Side-chain swaps in a nanobody against cold shock protein 2

The target was cold shock protein 2 from Planctomycetia.

Target sequence: MSQGTIKKLTDKGFGFIQGERGDIFFHLSSCDDCQFDDLREGQLVEYTEGQGPKGPRAENVRLIEG

Starting nanobody, numbered sequentially along the chain: QVQLVESGGGLVQAGGSLRLSCAASGYTDDDYKIGWYRQAPGKERELVAGIYLIGDLTYYADSVKGRFTISRDNAKNTVYLQMNSLKPEDTAVYYCAAFDLTDPDLDYWGQGTQVTVSS

A model of the two together, with the target as the first chain:
């Protein structure tokens, strides 16, 4: 499990998280317990780092609540 | 309709350099990532390097880090793989592929270019 900050969101259902090991891509289908459209740049998230045949991507993305 | 054409392959001595090109046609936006893959005889196809066209984020397989560099020329819709310090184990057919970031079921592949590194 990794933590990062939402760096960029697109209106096409994907974005990028600034993590400890660099920026990582995520798709709206990887959002857990939150809606992609409710995300804002600068929010803190946790995620699982995936490494599939198409390269690294974030999975199980969810907001970190304080 | 996305089409990808690889070029720049050939025969090179160990320690040498080659630059592969992946010219893309049929897409006009930055909703794709481009990856280079390679497959040696009798082996599984493996990821070499990739680049997200929005933001220019890059990634590399451990076996090529420090030797290969992926880049792009936005004006030409072309992605490059600069391969330095080539080794005989880099011998393979190299493929470029485009992956649609908005639809994970859509991908496109070139026909490949042969790279042969002689000792």
């Amino acid at each position: 499990m990794s933590q990062g900050t939402i760096k960029k969101l697109t209106d096409k259902g994907f974005g990028f998280i600034q993590g400890e090991r660099g920026d990582i891509f995520f798709h709206l289908s990887s959002c857990d317990d939150c809606q992609f459209d409710d995300l804002r740049e600068g929010q803190l998230v946790e995620y699982t780092e995936g490494q599939g045949p198409k390269g690294p991507r974030a999975e199980n993305v969810r907001l970190i609540e304080g | 309709q996305v089409q990808l054409v690889e070029s720049g392959g050939g025969l090179v001595q160990a320690g040498g350099s080659l630059r592969l090109s992946c010219a893309a046609s049929g897409y006009t936006d930055d909703d794709y990532k481009i990856g280079w893959y390679r497959q040696a005889p009798g082996k599984e196809r493996e990821l070499v390097a990739g680049i997200y066209l929005i933001g220019d984020l890059t990634y590399y397989a451990d076996s090529v880090k420090g030797r290969f560099t992926i880049s792009r020329d936005n004006a030409k819709n072309t992605v490059y793989l600069q391969m330095n310090s080539l080794k005989p184990e880099d011998t393979a057919v190299y493929y470029c592929a485009a992956f649609d970031l908005t639809d994970p079921d859509l991908d496109y592949w070139g026909q490949g270019t042969q790279v042969t590194v002689s000792s």

All structures and effects on binding were worked out in silico, so they are predictions rather than measurements.

1. When valine went into the binder in place of Ile54 and leucine in place of Tyr59, both in CDR2, predicted affinity held about level. Val54 kept the contacts with target Lys8 and Phe16 and added Phe14. Leu59 still lay against target Pro56, but lost the tyrosine's contact with Gly55 and its hydrogen bond to the Lys54 backbone. Binder Tyr52 also lost its bond to the target's Pro56 backbone. The starting design remained the current lead.

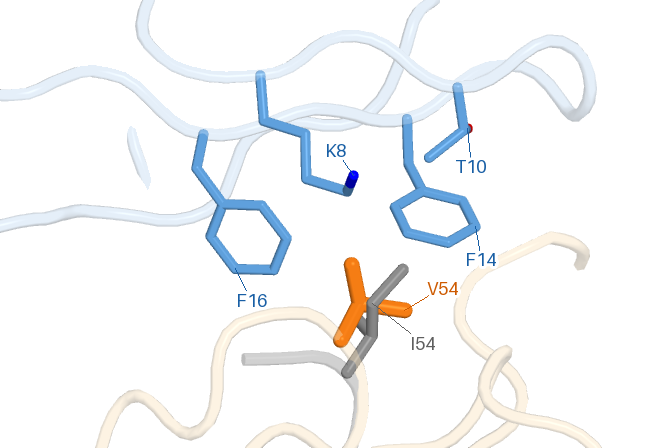
Valine (orange) in place of binder Ile54 (gray), with target Lys8, Thr10, Phe14 and Phe16 in blue. These views use one predicted model apiece and draw its polar contacts as dashes; the text goes by what most predictions agree on, which may be fewer bonds.

2. The mutant with lysine in place of Leu57 in CDR2 and alanine in place of Pro104 in CDR3 was compared with the current lead, and its predicted binding was worse. Leu57 had rested against target Phe16 and Asp23, while the Pro104 backbone had hydrogen-bonded to target Lys54. The mutant could not be placed reliably on the target, so there were no new contacts to explain the drop. Neither swap was kept.

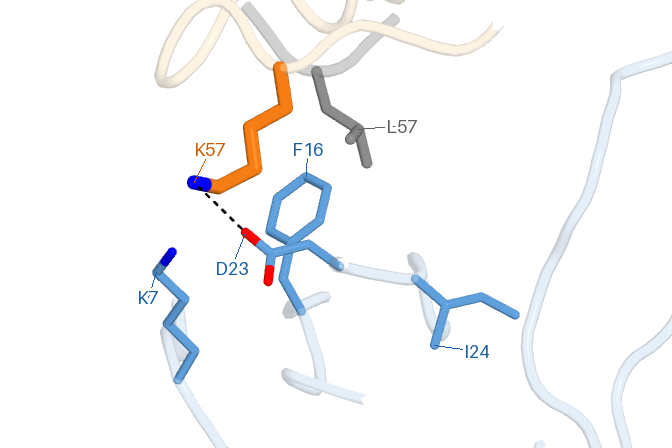
Lysine in place of binder Leu57, with target Lys7, Phe16, Asp23 and Ile24.

3. Relative to the current lead, leucine in place of Pro104 made the nanobody a better predicted binder. Leu104 retained the backbone hydrogen bond to target Lys54 and also reached Phe25 and His27. The longer aliphatic side chain probably helped by covering ring surfaces that the compact proline had left open. This mutant became the current lead.

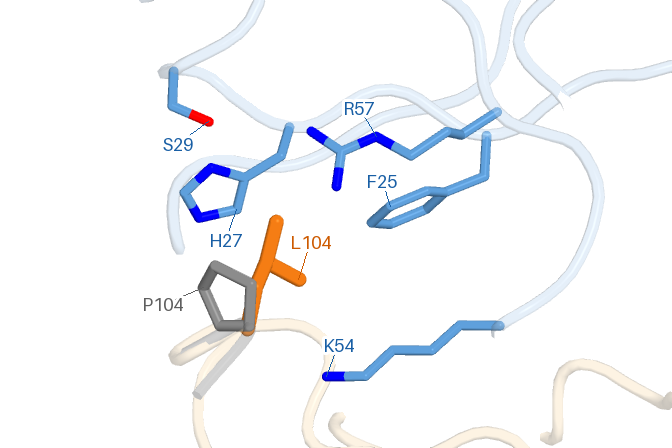
Leucine in place of binder Pro104, with target Phe25, His27, Ser29, Lys54 and Arg57.

4. All told, the mutant with phenylalanine in place of Asp31 in CDR1 was predicted to bind far more weakly. The aspartate had sat against target Lys12 and formed a salt bridge with it, which a nonpolar ring cannot do. That may have contributed, but no dependable model of the new complex emerged to show what Phe31 did. Asp31 stayed.

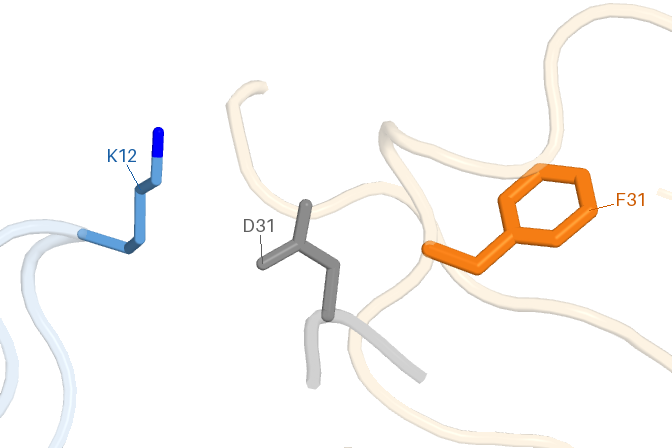
Phenylalanine in place of binder Asp31, with target Lys12.

5. The next mutant had isoleucine in place of Leu101 in CDR3, and computed binding was diminished. Both side chains contacted target Phe14 and Phe25, but the neighbouring binder residue, Thr102, lost its backbone hydrogen bond to target His27. Isoleucine branches closer to the main chain than leucine does, so it may have shifted the loop despite being similarly hydrophobic. Leu101 was retained.

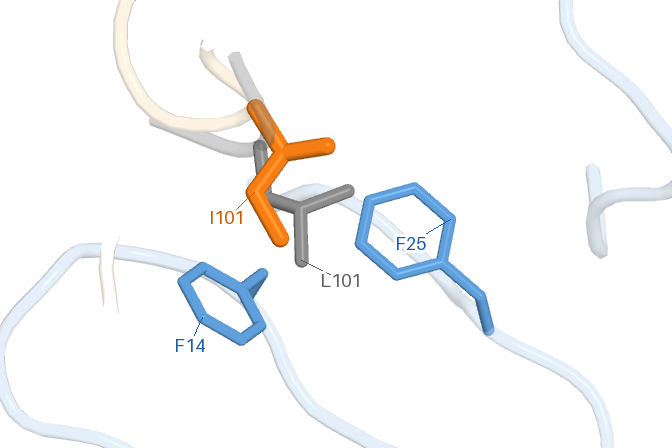
Isoleucine in place of binder Leu101, with target Phe14 and Phe25.

6. When asparagine was put in place of Leu57, predicted affinity stayed about the same. Leucine had touched both Phe16 and Asp23 on the target, whereas asparagine touched only Asp23. A polar amide is a reasonable neighbour for a carboxylate, which perhaps offset the lost hydrophobic contact. The current lead kept its leucine.

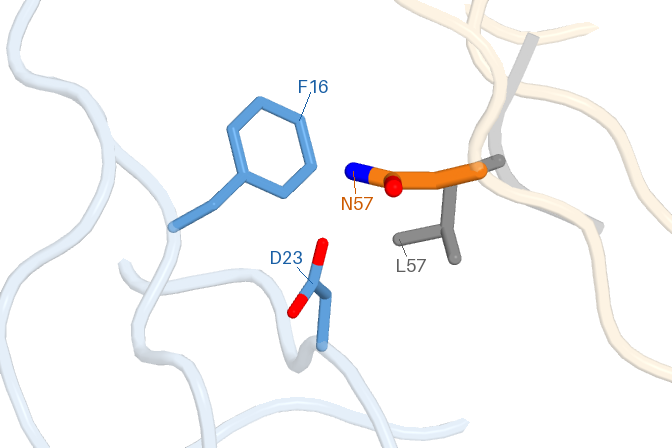
Asparagine in place of binder Leu57, with target Phe16 and Asp23.

7. A mutant with leucine in place of Gly55 in CDR2 and glutamate in place of Phe99 in CDR3 was set against the current lead, and its modelled binding was judged better. The glycine had made no lasting contact, while Leu55 settled against target Lys8 and Phe16. Glu99 contacted target Lys54 as the phenylalanine had, now with a complementary charge. Added packing, better electrostatics or both could have outweighed the loss of binder Thr102's backbone bond to target His27. Both swaps were carried forward.

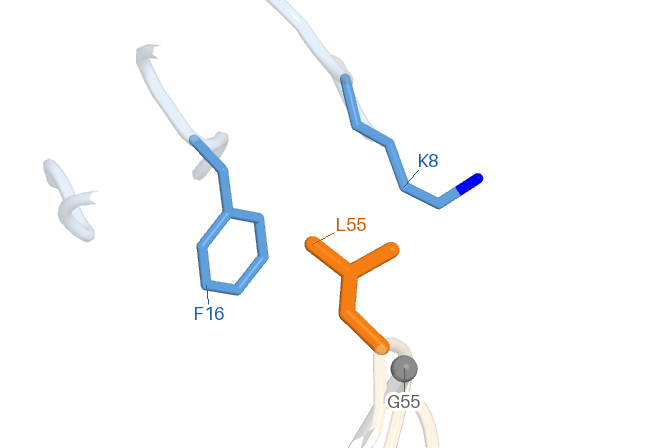
Leucine in place of binder Gly55, with target Lys8 and Phe16.

8. Compared with the current lead, valine in place of Thr102 in CDR3 gave a better predicted binder. Valine kept the contacts with target Lys12 and Phe14, and the backbone hydrogen bond to His27 returned. The two side chains have nearly the same shape, but valine has a methyl where threonine has a hydroxyl. That probably suited the aromatic ring and the hydrocarbon stem of the lysine. Val102 joined the current lead.

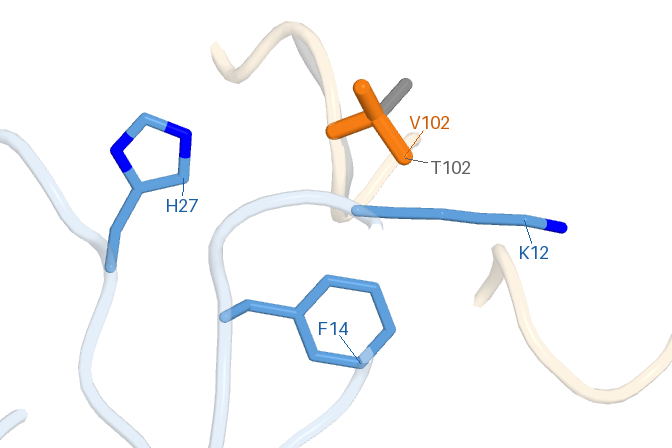
Valine in place of binder Thr102, with target Lys12, Phe14 and His27.

9. Overall, the mutant with tyrosine in place of Glu99 was expected to bind more weakly. In the current lead, Glu99 only grazed target Lys54, and tyrosine made fuller contact with it. Binder Tyr37 and Tyr52 gained hydrogen bonds to the backbones of target Pro53 and Pro56 respectively, while binder Tyr59 lost touch with target Gly55. These contacts did not readily explain the decline, though a negative charge near the lysine may have been worth more than extra packing. Glu99 stayed.

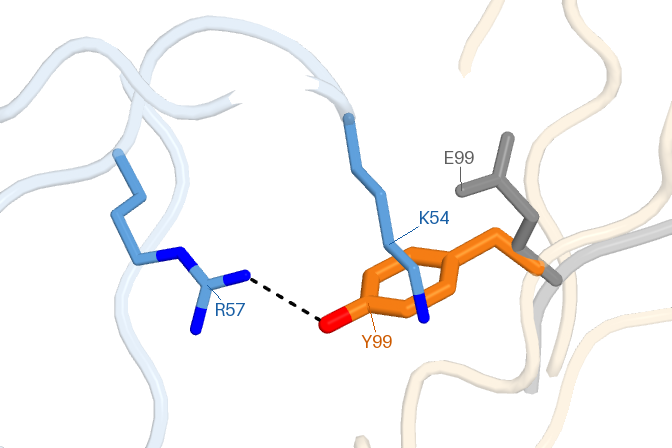
Tyrosine in place of binder Glu99, with target Lys54 and Arg57.

10. This mutant carried glutamate in place of Asp31, and predicted binding was essentially preserved. The longer acid kept the salt bridge to target Lys12 but no longer nestled against it, and binder Asp30 picked up its own salt bridge to that lysine. Either acid seemed able to serve here, and the current lead was unchanged.

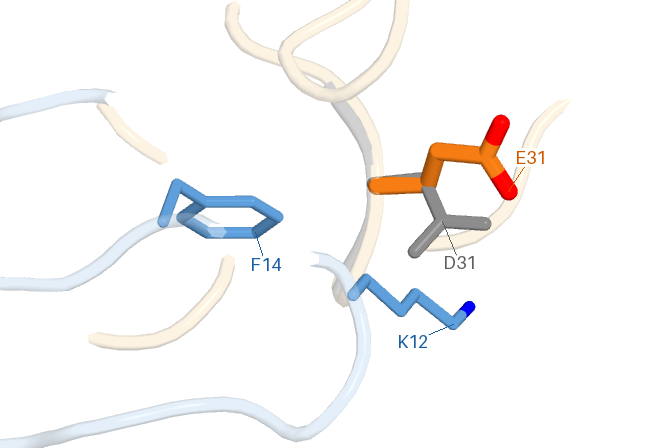
Glutamate in place of binder Asp31, with target Lys12 and Phe14.

11. When leucine went in place of Asp31 and tyrosine in place of Leu55, predicted affinity fell sharply. Leu31 gave up the salt bridge to target Lys12 and found no stable partner. Tyr55 spread across target Lys7, Lys8, Phe16 and Asp23, hydrogen-bonding to the aspartate. Elsewhere, binder Ile54 traded target Lys8 for Phe14, binder Leu57 reached target Ile24, and binder Glu99 formed a salt bridge with target Lys54. Binder Val102, however, came away from target Lys12 and Phe14. The losses around Lys12 may have outweighed all the new contacts, but neither swap could be blamed alone, and both were dropped.

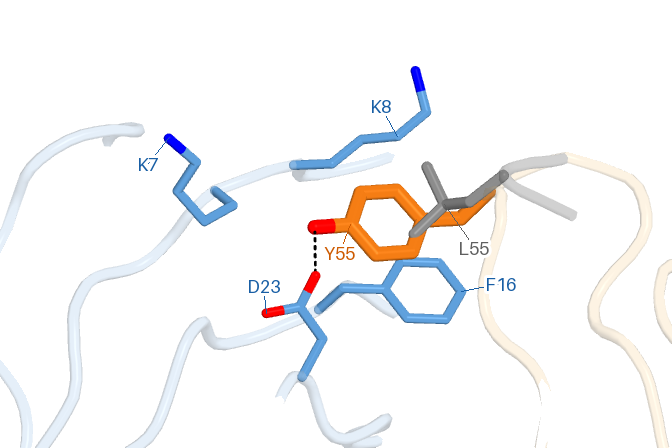
Tyrosine in place of binder Leu55, with target Lys7, Lys8, Phe16 and Asp23.

12. The mutant with histidine in place of Asp31 and threonine in place of Asp107 was weighed against the current lead, and its computed binding was roughly equivalent. His31 lay against target Phe14 instead of pairing with Lys12. In CDR3, Thr107 made a hydrogen bond to target Lys54 where the aspartate had made a salt bridge. Neither salt bridge therefore looked indispensable, at least with these polar replacements making contacts of their own. The swaps were not adopted.

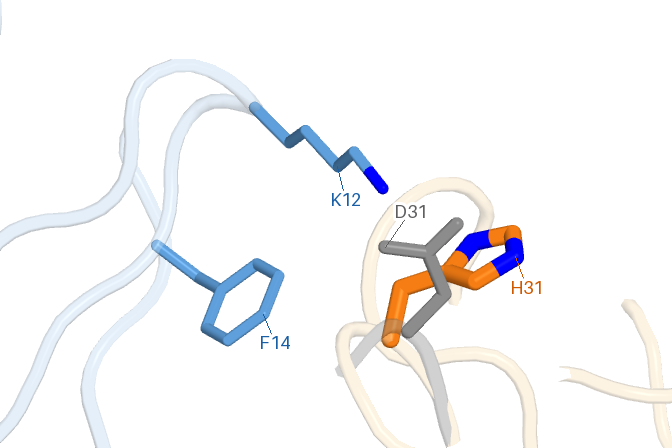
Histidine in place of binder Asp31, with target Lys12 and Phe14.

13. Relative to the current lead, aspartate in place of Leu101 made the nanobody a far poorer predicted binder. Leucine had covered target Phe14 and Phe25, whereas aspartate held no consistent contact. Binder Val102 also lost its backbone bond to target His27, and binder Leu104 slipped off target Phe25. In CDR1, Asp29 gained a salt bridge to target Lys12, while Asp31 touched target Phe14 but came close to the like charge of target Asp11. A carboxylate is costly to bury against phenylalanines, and it probably unsettled this whole stretch of CDR3. Leu101 stayed.

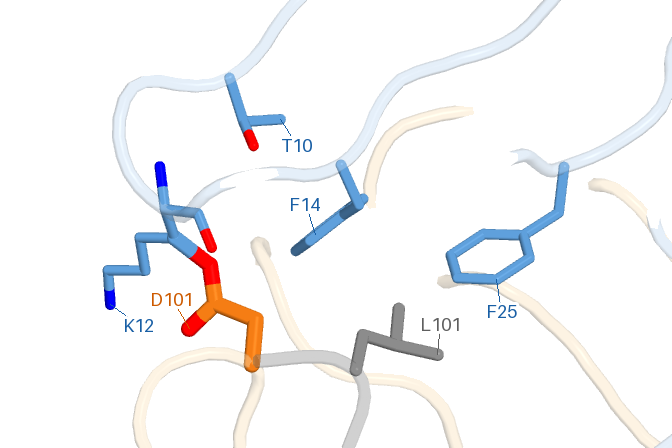
Aspartate in place of binder Leu101, with target Thr10, Lys12, Phe14 and Phe25.

14. With arginine in place of Tyr59, modelled binding was more or less maintained. The tyrosine had contacted target Gly55 and Pro56 and hydrogen-bonded to the Lys54 backbone. Arginine bonded to the backbone of target Asp23 instead, and binder Ile54 gained contact with target Phe14. Together with the first mutant, this suggested that position 59 could accept quite different side chains. The current lead kept Tyr59.

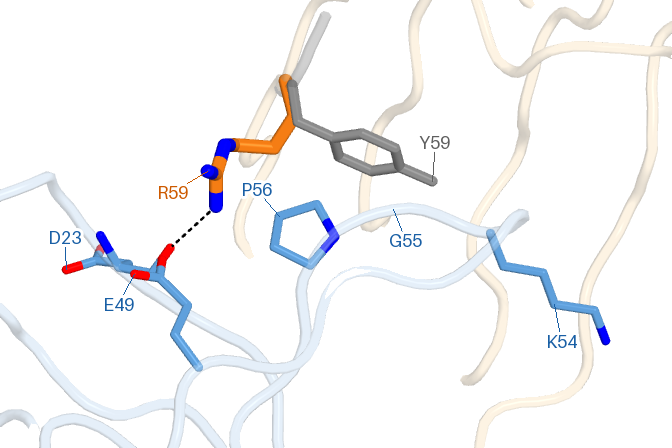
Arginine in place of binder Tyr59, with target Asp23, Glu49, Lys54, Gly55 and Pro56.

15. When threonine was put in place of Leu57, predicted affinity fell. Threonine lost the leucine's contact with target Phe16 and only brushed Asp23. Asparagine had also lost Phe16, in an earlier lead and without a clear penalty, so that loss alone was an incomplete explanation. The shorter reach of threonine toward Asp23, or its branching near the backbone, may have made the difference. The swap was discarded.

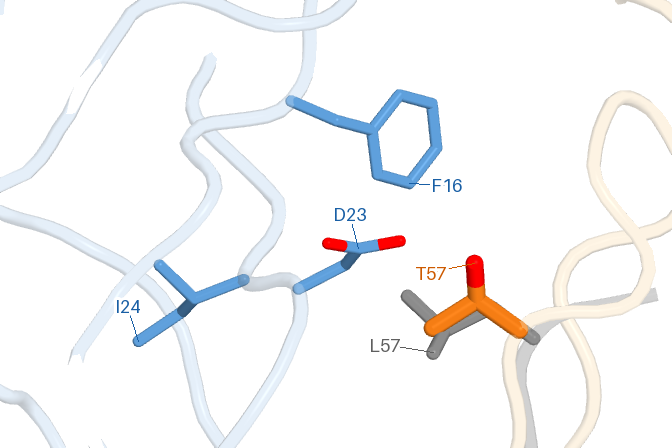
Threonine in place of binder Leu57, with target Phe16, Asp23 and Ile24.

16. All told, the mutant with tyrosine in place of Asp31 and methionine in place of Val102 was predicted to bind much as the current lead did. Tyr31 lacked the salt bridge but leaned on target Lys12 and Phe14. Met102 reproduced valine's contacts with those residues and its backbone bond to target His27. Framework Leu47 of the binder reached target Lys54, while binder Tyr59 lost its hold on target Lys54 and Gly55. Given the earlier phenylalanine result, tyrosine's hydroxyl may have mattered at position 31, although the surrounding sequence differed too. Neither swap was kept.

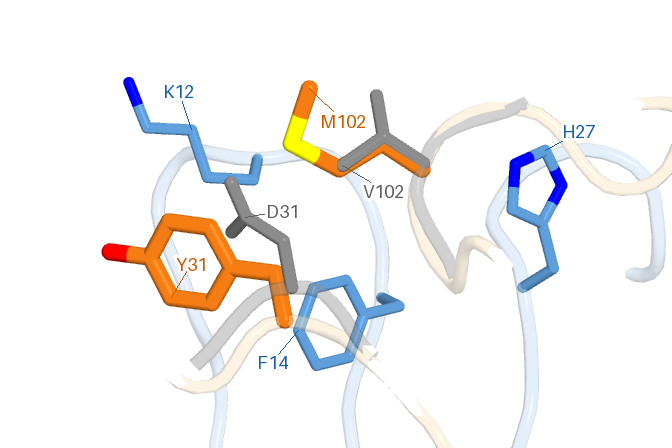
Methionine in place of binder Val102 and tyrosine in place of binder Asp31, with target Lys12, Phe14 and His27.

17. The next mutant had glutamate in place of Tyr52 in CDR2, and predicted binding was reduced. Tyrosine had spanned target Phe16 and Phe25, but glutamate touched only Phe16, and binder Tyr59 again lost its links to target Lys54 and Gly55. Binder Asp29 gained a salt bridge to target Lys12, and binder Asp31 and Leu47 reached target Phe14 and Lys54 respectively. Those gains apparently could not make up for replacing a ring with a charge on an aromatic surface. Tyr52 was retained.

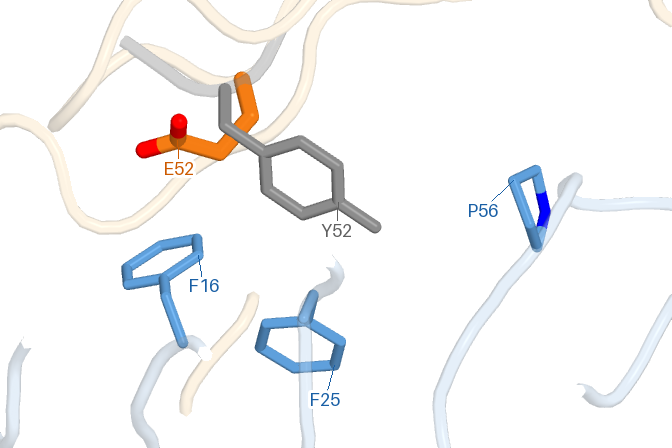
Glutamate in place of binder Tyr52, with target Phe16, Phe25 and Pro56.

18. The mutant with tryptophan in place of Asp107 was compared with the current lead, and its computed binding was judged worse. Tryptophan rested against target Lys54, but the salt bridge was gone. Since a hydrogen-bonding threonine had been tolerated here alongside His31, the lysine seemed to prefer a small polar partner to a bulky ring at this position. Asp107 stayed.

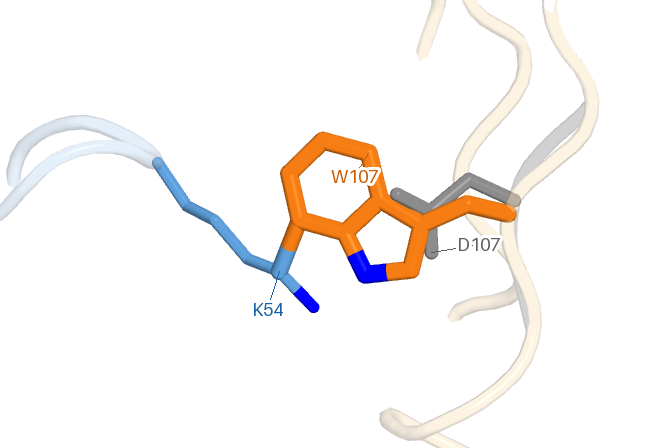
Tryptophan in place of binder Asp107, with target Lys54.

The best design overall was the eighth mutant, which carried leucine in place of Gly55, glutamate in place of Phe99, valine in place of Thr102 and leucine in place of Pro104. It was predicted to bind far better than the starting nanobody, and its interface was modelled with moderate confidence.

Final sequence: QVQLVESGGGLVQAGGSLRLSCAASGYTDDDYKIGWYRQAPGKERELVAGIYLILDLTYYADSVKGRFTISRDNAKNTVYLQMNSLKPEDTAVYYCAAEDLVDLDLDYWGQGTQVTVSS

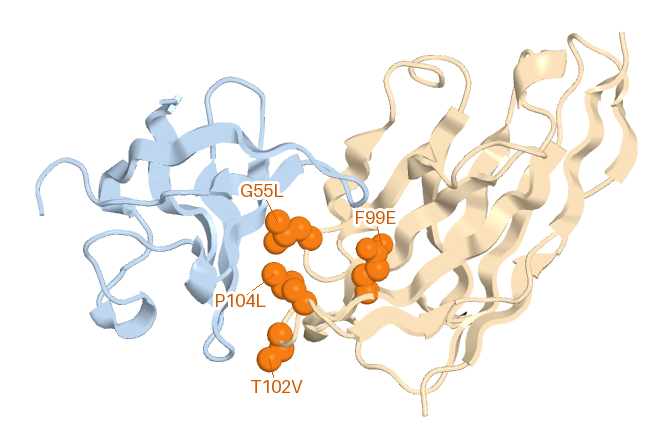
The whole final complex, with the target in pale blue, the binder in pale orange and the side chains that differ from the start as orange spheres.

For this target, the predictions favored hydrophobic cover over the strand residues Phe14, Phe16, Phe25 and His27. In the binder's CDR3, that meant leucine at 101, a nonpolar residue such as valine at 102 and leucine at 104, with backbone hydrogen bonds to target His27 and Lys54. In CDR2, they favored keeping Tyr52 across target Phe16 and Phe25. Binder Leu55 extended the cover toward target Lys8, although it was only ever introduced together with Glu99.

Around that core, the predictions favored acidic or polar partners for the target's loop lysines: binder Glu99 and Asp107 near Lys54, and an acid at binder position 31 near Lys12. Histidine and tyrosine were also tolerated at 31 in double mutants. Binder position 59 accepted varied side chains, and 57 did about equally well with leucine or asparagine.

The predictions argued against acids at binder positions 52 and especially 101, where they faced the aromatic patch, and against branching near the backbone, as in Ile101 and Thr57. They also disfavored tyrosine at 99 and tryptophan at 107, and both mutants with a wholly nonpolar side chain at 31 were predicted to bind far more weakly.